A phenylalanine near the end of a strand marks this site, joining an isoleucine and a helix-borne leucine in a hydrophobic patch with charged residues around it. The target is a BART domain-containing protein from Bacteroidota, possibly just one domain of it, and the binder is a nanobody. All structures and binding effects described here come from computation, not experiment.

Target sequence: MIVVKVTYSVHDDYVHMNKKMIESFLKDFRKLDGTQFLYTILQGGESNTFVHISQYKNKEIQDQLLRIPSFVLFQEQRDKNLAVEPKIEFMNFIGSSNDPF

Starting nanobody: QVQLQESGGGLVQAGGSLRLSCAASGTTEPILIMGWYRQAPGKERELVASITYFYRTKYADSVKGRFTISRDNAKNTVYLQMNSLKPEDTAVYYCAVGNSLSFGSPGNKIYWGQGTQVTVSS

The predicted pose of the binder on its target:
Amino acid sequence: MIVVKVTYSVHDDYVHMNKKMIESFLKDFRKLDGTQFLYTILQGGESNTFVHISQYKNKEIQDQLLRIPSFVLFQEQRDKNLAVEPKIEFMNFIGSSNDPF
Amino acid sequence: QVQLQESGGGLVQAGGSLRLSCAASGTTEPILIMGWYRQAPGKERELVASITYFYRTKYADSVKGRFTISRDNAKNTVYLQMNSLKPEDTAVYYCAVGNSLSFGSPGNKIYWGQGTQVTVSS
Repeated sequence: MIVVKVTYSVHDDYVHMNKKMIESFLKDFRKLDGTQFLYTILQGGESNTFVHISQYKNKEIQDQLLRIPSFVLFQEQRDKNLAVEPKIEFMNFIGSSNDPF
Repeated sequence: QVQLQESGGGLVQAGGSLRLSCAASGTTEPILIMGWYRQAPGKERELVASITYFYRTKYADSVKGRFTISRDNAKNTVYLQMNSLKPEDTAVYYCAVGNSLSFGSPGNKIYWGQGTQVTVSS
């Protein structure tokens, strides 16, 4: 299992568009086998700060999501509008209180 | 210690192609950026291309459209496909890896390969 936490901030005037781009790639992620990954996006106490927490069964599943065109486009546009560079944290999974949510 | 093993250099005629490879080992941490620098005699070492763990790429203007960088995250390996080679591409090519999303980031630790010679004859 691979677990990644990504924290970044965008320019205030991009916050709305960042949410729209997230909605777009989440629609495409929902077409995939949901038993192989979990992708969660959170907005921080600062409205322009976003946290992505993702879990993948393996690297092959992670690579599949990374290549989805709507996600690629999200990254391209976000990277032009960063107020704070992404901080990347690879983590070890310990557990969750419920498998299905 | 991160260890880098480069291969694929050599002598080629102008217009030819070469493919460079660099495999990284000796680390348990994900490698956030991989890439290639080059240094011609009497010149400064310059960035040729870079690719992040998330497959975001950058190219020097002089190689755009001719060179393609790629990586295999499962093998910790970066590749540089060099097409339409020119005599001015002649240099020692160095594999580079780092722990930030950009080689130019403050505090980025950069590890270097030993270099591989690429010679393009006219």

Numbering runs sequentially along each chain, without an antibody scheme. In the starting model, the binder's CDR2 loop (Y53, F54, Y55 and R56) reaches from the target's F90 and I88 across its helices to D79. Binder P30 and L32 in CDR1 and L101 in CDR3 also lie against the strand, and the backbone of framework N73 hydrogen-bonds to target K59. This design is the first baseline, and each variant is made from and compared with the baseline of the moment.

With Y55->R/R56->K, the modelled interaction gets much weaker. In the baseline, binder Y55 hydrogen-bonds to target D63 and rests against D63 and L66, while binder R56 lies along target Q75 and E76 and forms a salt bridge with D79. The variant cannot be placed reliably on the target. Both new side chains are positive and would face acidic residues, so complementary charge alone appears insufficient.

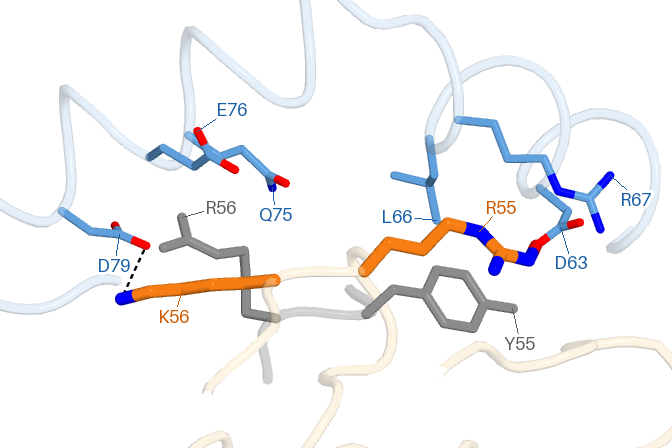
Y55->R/R56->K near target D63, L66 and D79, with old side chains in gray, new ones in orange and target residues in blue. Only one of the repeated predictions is pictured each time, with dashes for its possible hydrogen bonds; the text goes by what most predictions agree on, which may be fewer bonds.

F54->D/Y55->S comes out far behind in the prediction. Binder F54 normally sits against target L66 and I88, with Y55 covering L66 as well. Two small polar residues replace these rings, and no dependable binding geometry emerges. Lost hydrophobic contact and the cost of putting a carboxylate beside aliphatic side chains are plausible causes.

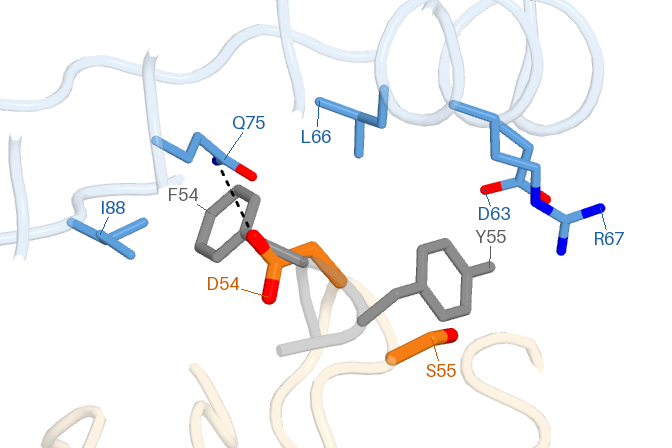
F54->D/Y55->S with target D63, L66 and I88.

The variant Y53->K/R56->Q is expected to be a much weaker binder. Binder Y53 does two jobs, hydrogen-bonding to target Q62 and fitting against Q62 and F90. Lysine has no ring to offer F90, and glutamine at binder position 56 cannot form a salt bridge with target D79. The variant's position is uncertain, and either loss could be responsible.

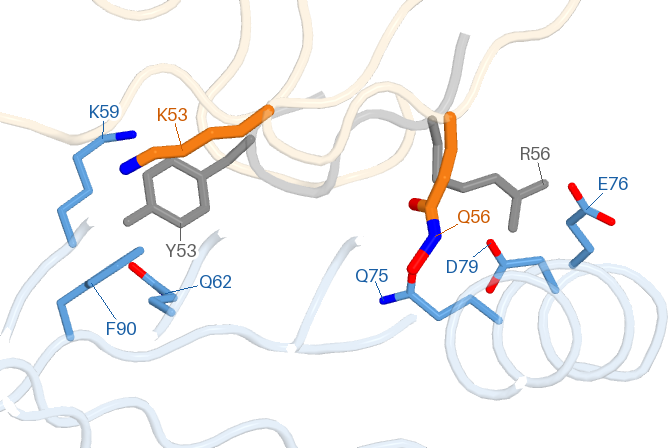
Y53->K/R56->Q with target Q62, D79 and F90.

L32->W/Y53->P is predicted to diminish binding sharply. Binder L32 touches target I88 and F90, where tryptophan may be too bulky. Proline removes the ring and hydroxyl that binder Y53 presents to target Q62, and it also constrains the loop backbone. The model settles on no trustworthy arrangement, so these explanations remain conjecture.

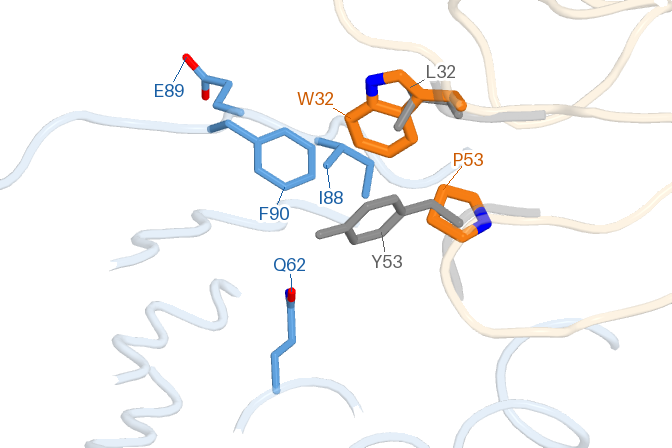
L32->W/Y53->P laid onto the earlier design's pose, with target Q62, I88 and F90.

For F54->G/Y55->L, the prediction again falls far behind the baseline, with no reliable placement. Glycine leaves nothing to fill the space that binder F54 occupies by target L66 and I88, and it may loosen the loop. Leucine keeps binder position 55 hydrophobic, but lacks the flat face that tyrosine lays on target D63 and L66.

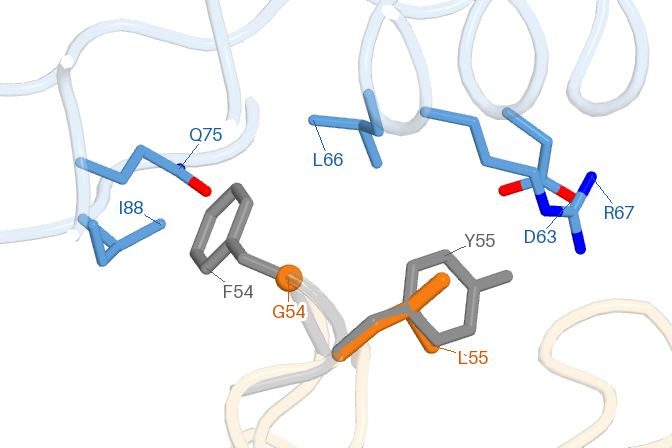
F54->G/Y55->L laid onto the earlier design's pose, with target D63, L66 and I88.

Y53->M/F54->D makes the modelled interaction far weaker. Methionine could in principle cover target F90, but it is a poor substitute for tyrosine as a hydrogen-bond partner to target Q62. Aspartate again brings charge to the spot beside target L66 and I88. As with the other variant that removes two neighbouring rings in favour of an aspartate pair, the binding geometry is unresolved.

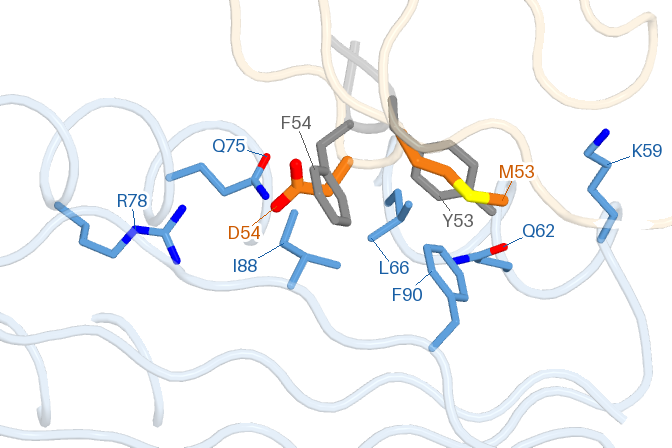
Y53->M/F54->D with target Q62, L66, I88 and F90.

P30->E/S102->R is predicted to boost binding. Binder P30 touches only target F90, whereas glutamate keeps that contact and adds a salt bridge to target K59. Its methylene groups suit the ring, and its charged tip suits the lysine. Neither serine nor arginine at binder position 102 makes a persistent target contact at this stage. The new salt bridge is the visible explanation, although the two substitutions are not tested separately. Both are carried into the new baseline.

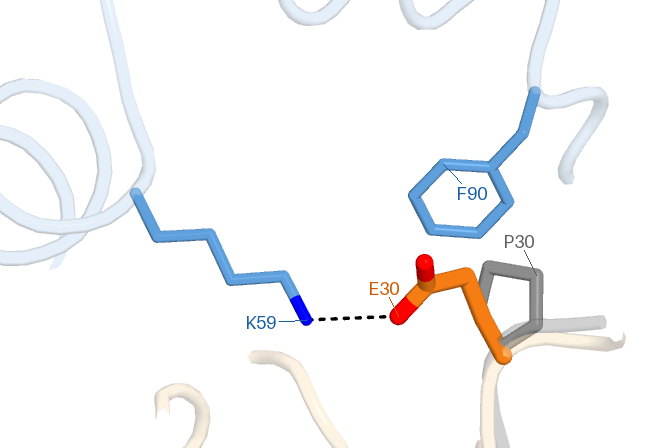
P30->E with target K59 and F90.

Y53->W/F54->Y comes out well behind this baseline in the prediction, by a large margin. Both binder positions stay aromatic, yet the variant finds no convincing fit. Tryptophan changes the size and hydrogen-bonding geometry of the ring between target Q62 and F90, while tyrosine adds a hydroxyl near target L66 and I88. The site may therefore need particular ring shapes in these places.

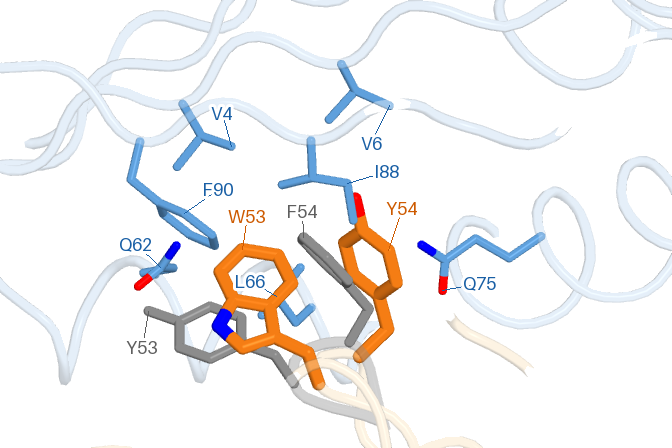
Y53->W/F54->Y with target Q62, L66, I88 and F90.

With Y55->F/K58->N, the nanobody is expected to be a much stronger binder. Binder F55 gives up the tyrosine's hydrogen bond to target D63, but stays against D63 and L66 and now also contacts R67. Binder position 58 has no lasting contact before or after. The framework's contacts shift too: the backbone hydrogen bond of binder N73 moves from target K59 to D63, and binder D72 comes close to the like charge of D63.

One reading is that removing the hydroxyl lets the ring settle along the helix while N73 takes over as the partner for D63. An indirect contribution from N58 cannot be excluded. Both substitutions join the baseline.

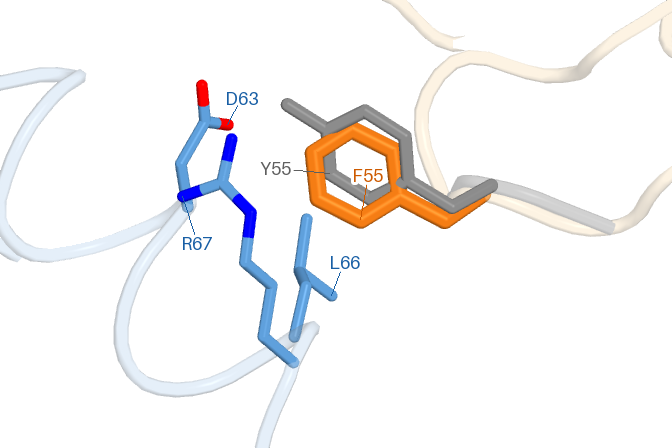
Y55->F with target D63, L66 and R67.

The modelled interaction gets weaker with E30->Y/R56->T. Binder Y30 lies against target I2, K59 and F90, but the salt bridge to K59 is gone. The short T56 only grazes target Q75 and D79, where arginine gave a salt bridge and a long contact surface. The added aromatic contact apparently does not make up for two lost charge pairs, and the baseline stays.

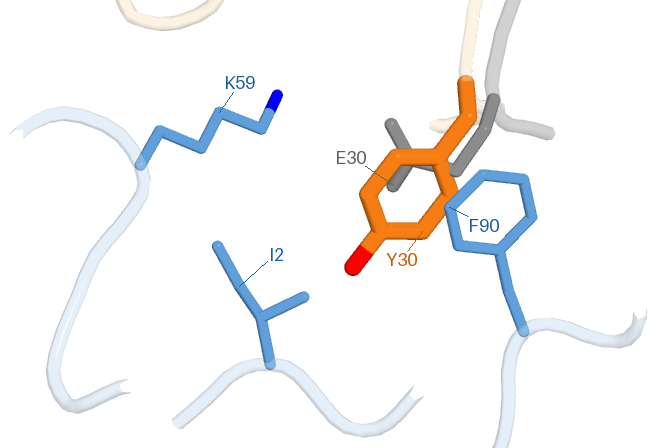
E30->Y with target I2, K59 and F90.

R56->K/L101->I, a chemically conservative pair, is predicted to diminish binding greatly. Binder K56 keeps the salt bridge to target D79 but loses arginine's contact with Q75 and E76. Binder L101 rests on target I88, which isoleucine, branching closer to the backbone, hardly reaches. A new backbone hydrogen bond from binder R71 to target R67 does not compensate. Side-chain shape seems to matter even when charge and hydrophobicity are preserved.

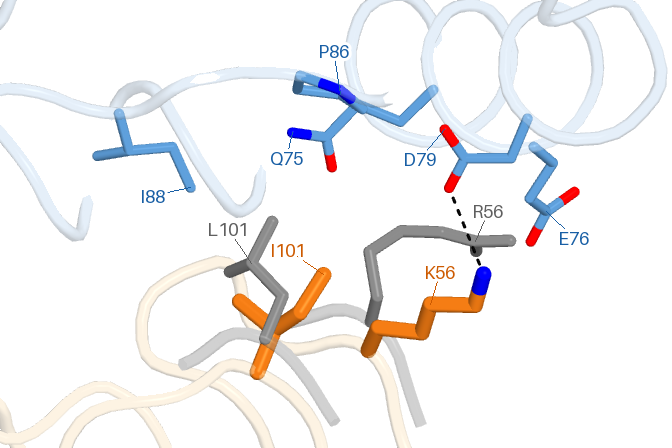
R56->K/L101->I with target Q75, E76, D79 and I88.

E30->K/R56->K also comes out far behind in the prediction. Binder K30 still touches target F90, but puts a positive charge beside target K59, turning an attraction into a probable repulsion. Binder K56 again retains only the D79 salt bridge, and the bond between binder R71 and target R67 reappears. Every variant with lysine at position 56 fares poorly, though each carries a second substitution that could share the blame.

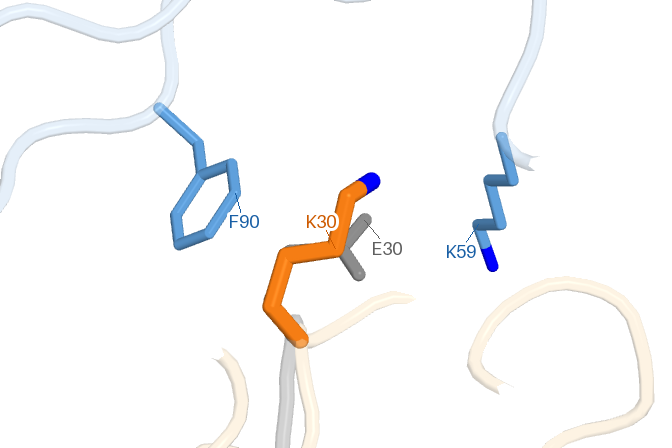
E30->K with target K59 and F90.

A much weaker binder is expected from E30->W/F54->W. The first substitution removes the charge that pairs with target K59. The second enlarges binder F54, which in this baseline fits against target L66 and I88 and makes a backbone hydrogen bond to target Q75. The model cannot position the variant with confidence, perhaps because the indole rings crowd the interface.

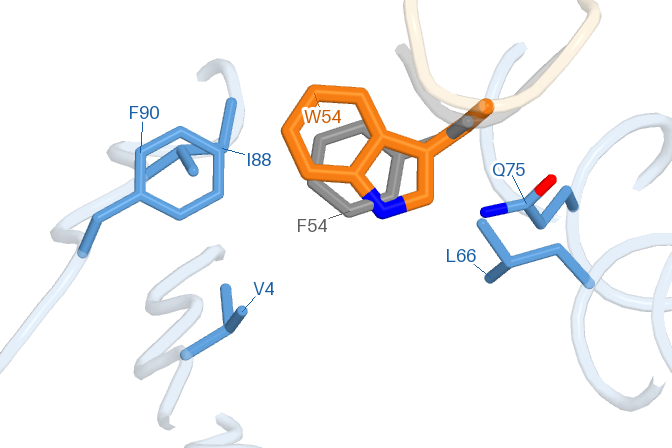
F54->W with target V4, L66, Q75 and I88.

E30->T/Y53->F leaves the modelled interaction much weaker, without a dependable pose. Threonine cannot replace the salt bridge between binder E30 and target K59, and phenylalanine lacks the hydroxyl with which binder Y53 can bond to target Q62. The same tyrosine-to-phenylalanine change accompanies a gain at position 55, so the value of a hydroxyl may depend on its surroundings. Here its effect cannot be separated from the loss of E30.

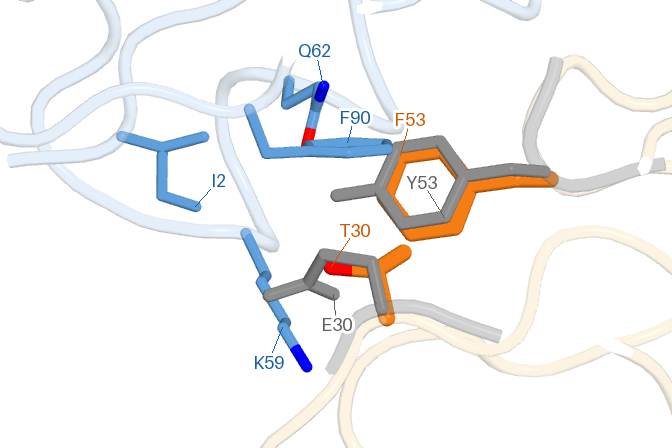
E30->T/Y53->F with target K59, Q62 and F90.

Predicted binding drops steeply with F55->Q/R56->H. Binder Q55 restores a hydrogen bond to target D63 and still touches L66 and R67, but has no aromatic face. Binder H56, shorter than arginine and mostly uncharged, makes only marginal contact with target E76 and D79. Binder F54 gains contact with target V4, and binder R71 bonds through its backbone to target R67, yet these additions appear not to offset the lost ring and salt bridge.

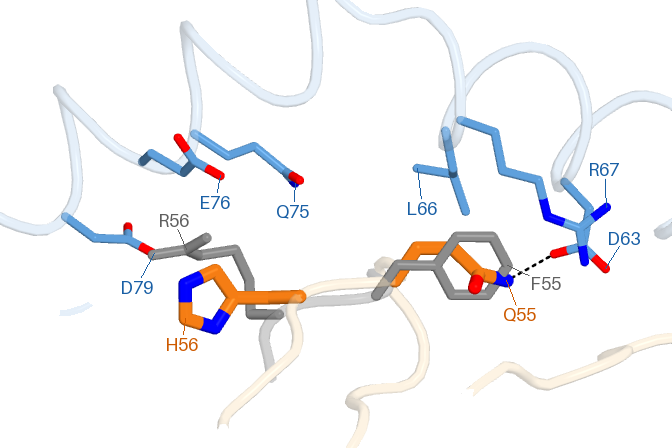
F55->Q/R56->H with target D63, L66, R67 and D79.

Y53->V/R56->N falls far behind in the prediction. Valine is too short to span target Q62 and F90 as binder Y53 does, and its side chain cannot hydrogen-bond. Asparagine lacks the length and charge that binder R56 brings to target D79. Both ends of the CDR2 contact are thus likely compromised, and the variant's placement is unreliable.

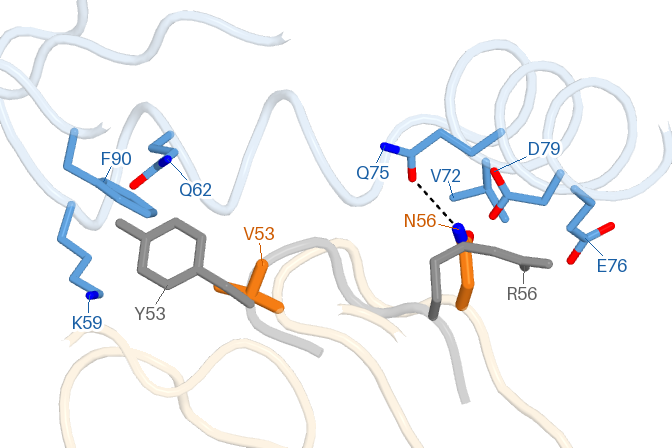
Y53->V/R56->N with target Q62, D79 and F90.

The best design overall carries P30->E/Y55->F/K58->N/S102->R and is expected to be a much stronger binder than the starting nanobody.

Final nanobody: QVQLQESGGGLVQAGGSLRLSCAASGTTEEILIMGWYRQAPGKERELVASITYFFRTNYADSVKGRFTISRDNAKNTVYLQMNSLKPEDTAVYYCAVGNSLRFGSPGNKIYWGQGTQVTVSS

Its interface is predicted with confidence. In this model, binder R102 forms a salt bridge with target E85 that is not evident when the substitution first appears. Binder A74 touches target E60, and binder N73 hydrogen-bonds to target D63 through both backbone and side chain.

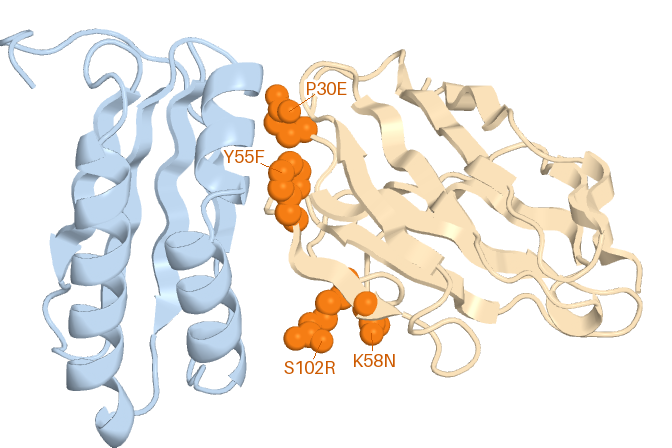
The whole final complex, with the target in pale blue, the binder in pale orange and side chains that differ from the start as orange spheres.

The predictions favor a binder that covers the target's hydrophobic patch with closely fitting side chains and pairs with the charges around it. CDR2 carries the centre: tyrosine at binder position 53 for target Q62 and F90, phenylalanine at 54 for L66 and I88, phenylalanine at 55 along D63, L66 and R67, and arginine at 56 to lie on Q75 and E76 while reaching D79. Around this core, the favored design has leucines at 32 and 101 on target F90 and I88, glutamate at 30 opposite K59, arginine at 102 near E85, and framework N73 as a partner for D63.

The predictions disfavor replacing the CDR2 rings with small, charged or bulkier side chains, exchanging binder R56 even for lysine, and placing a positive charge beside target K59. Because every variant changes two positions, these preferences are inferred from patterns across pairs, and no single substitution is tested alone.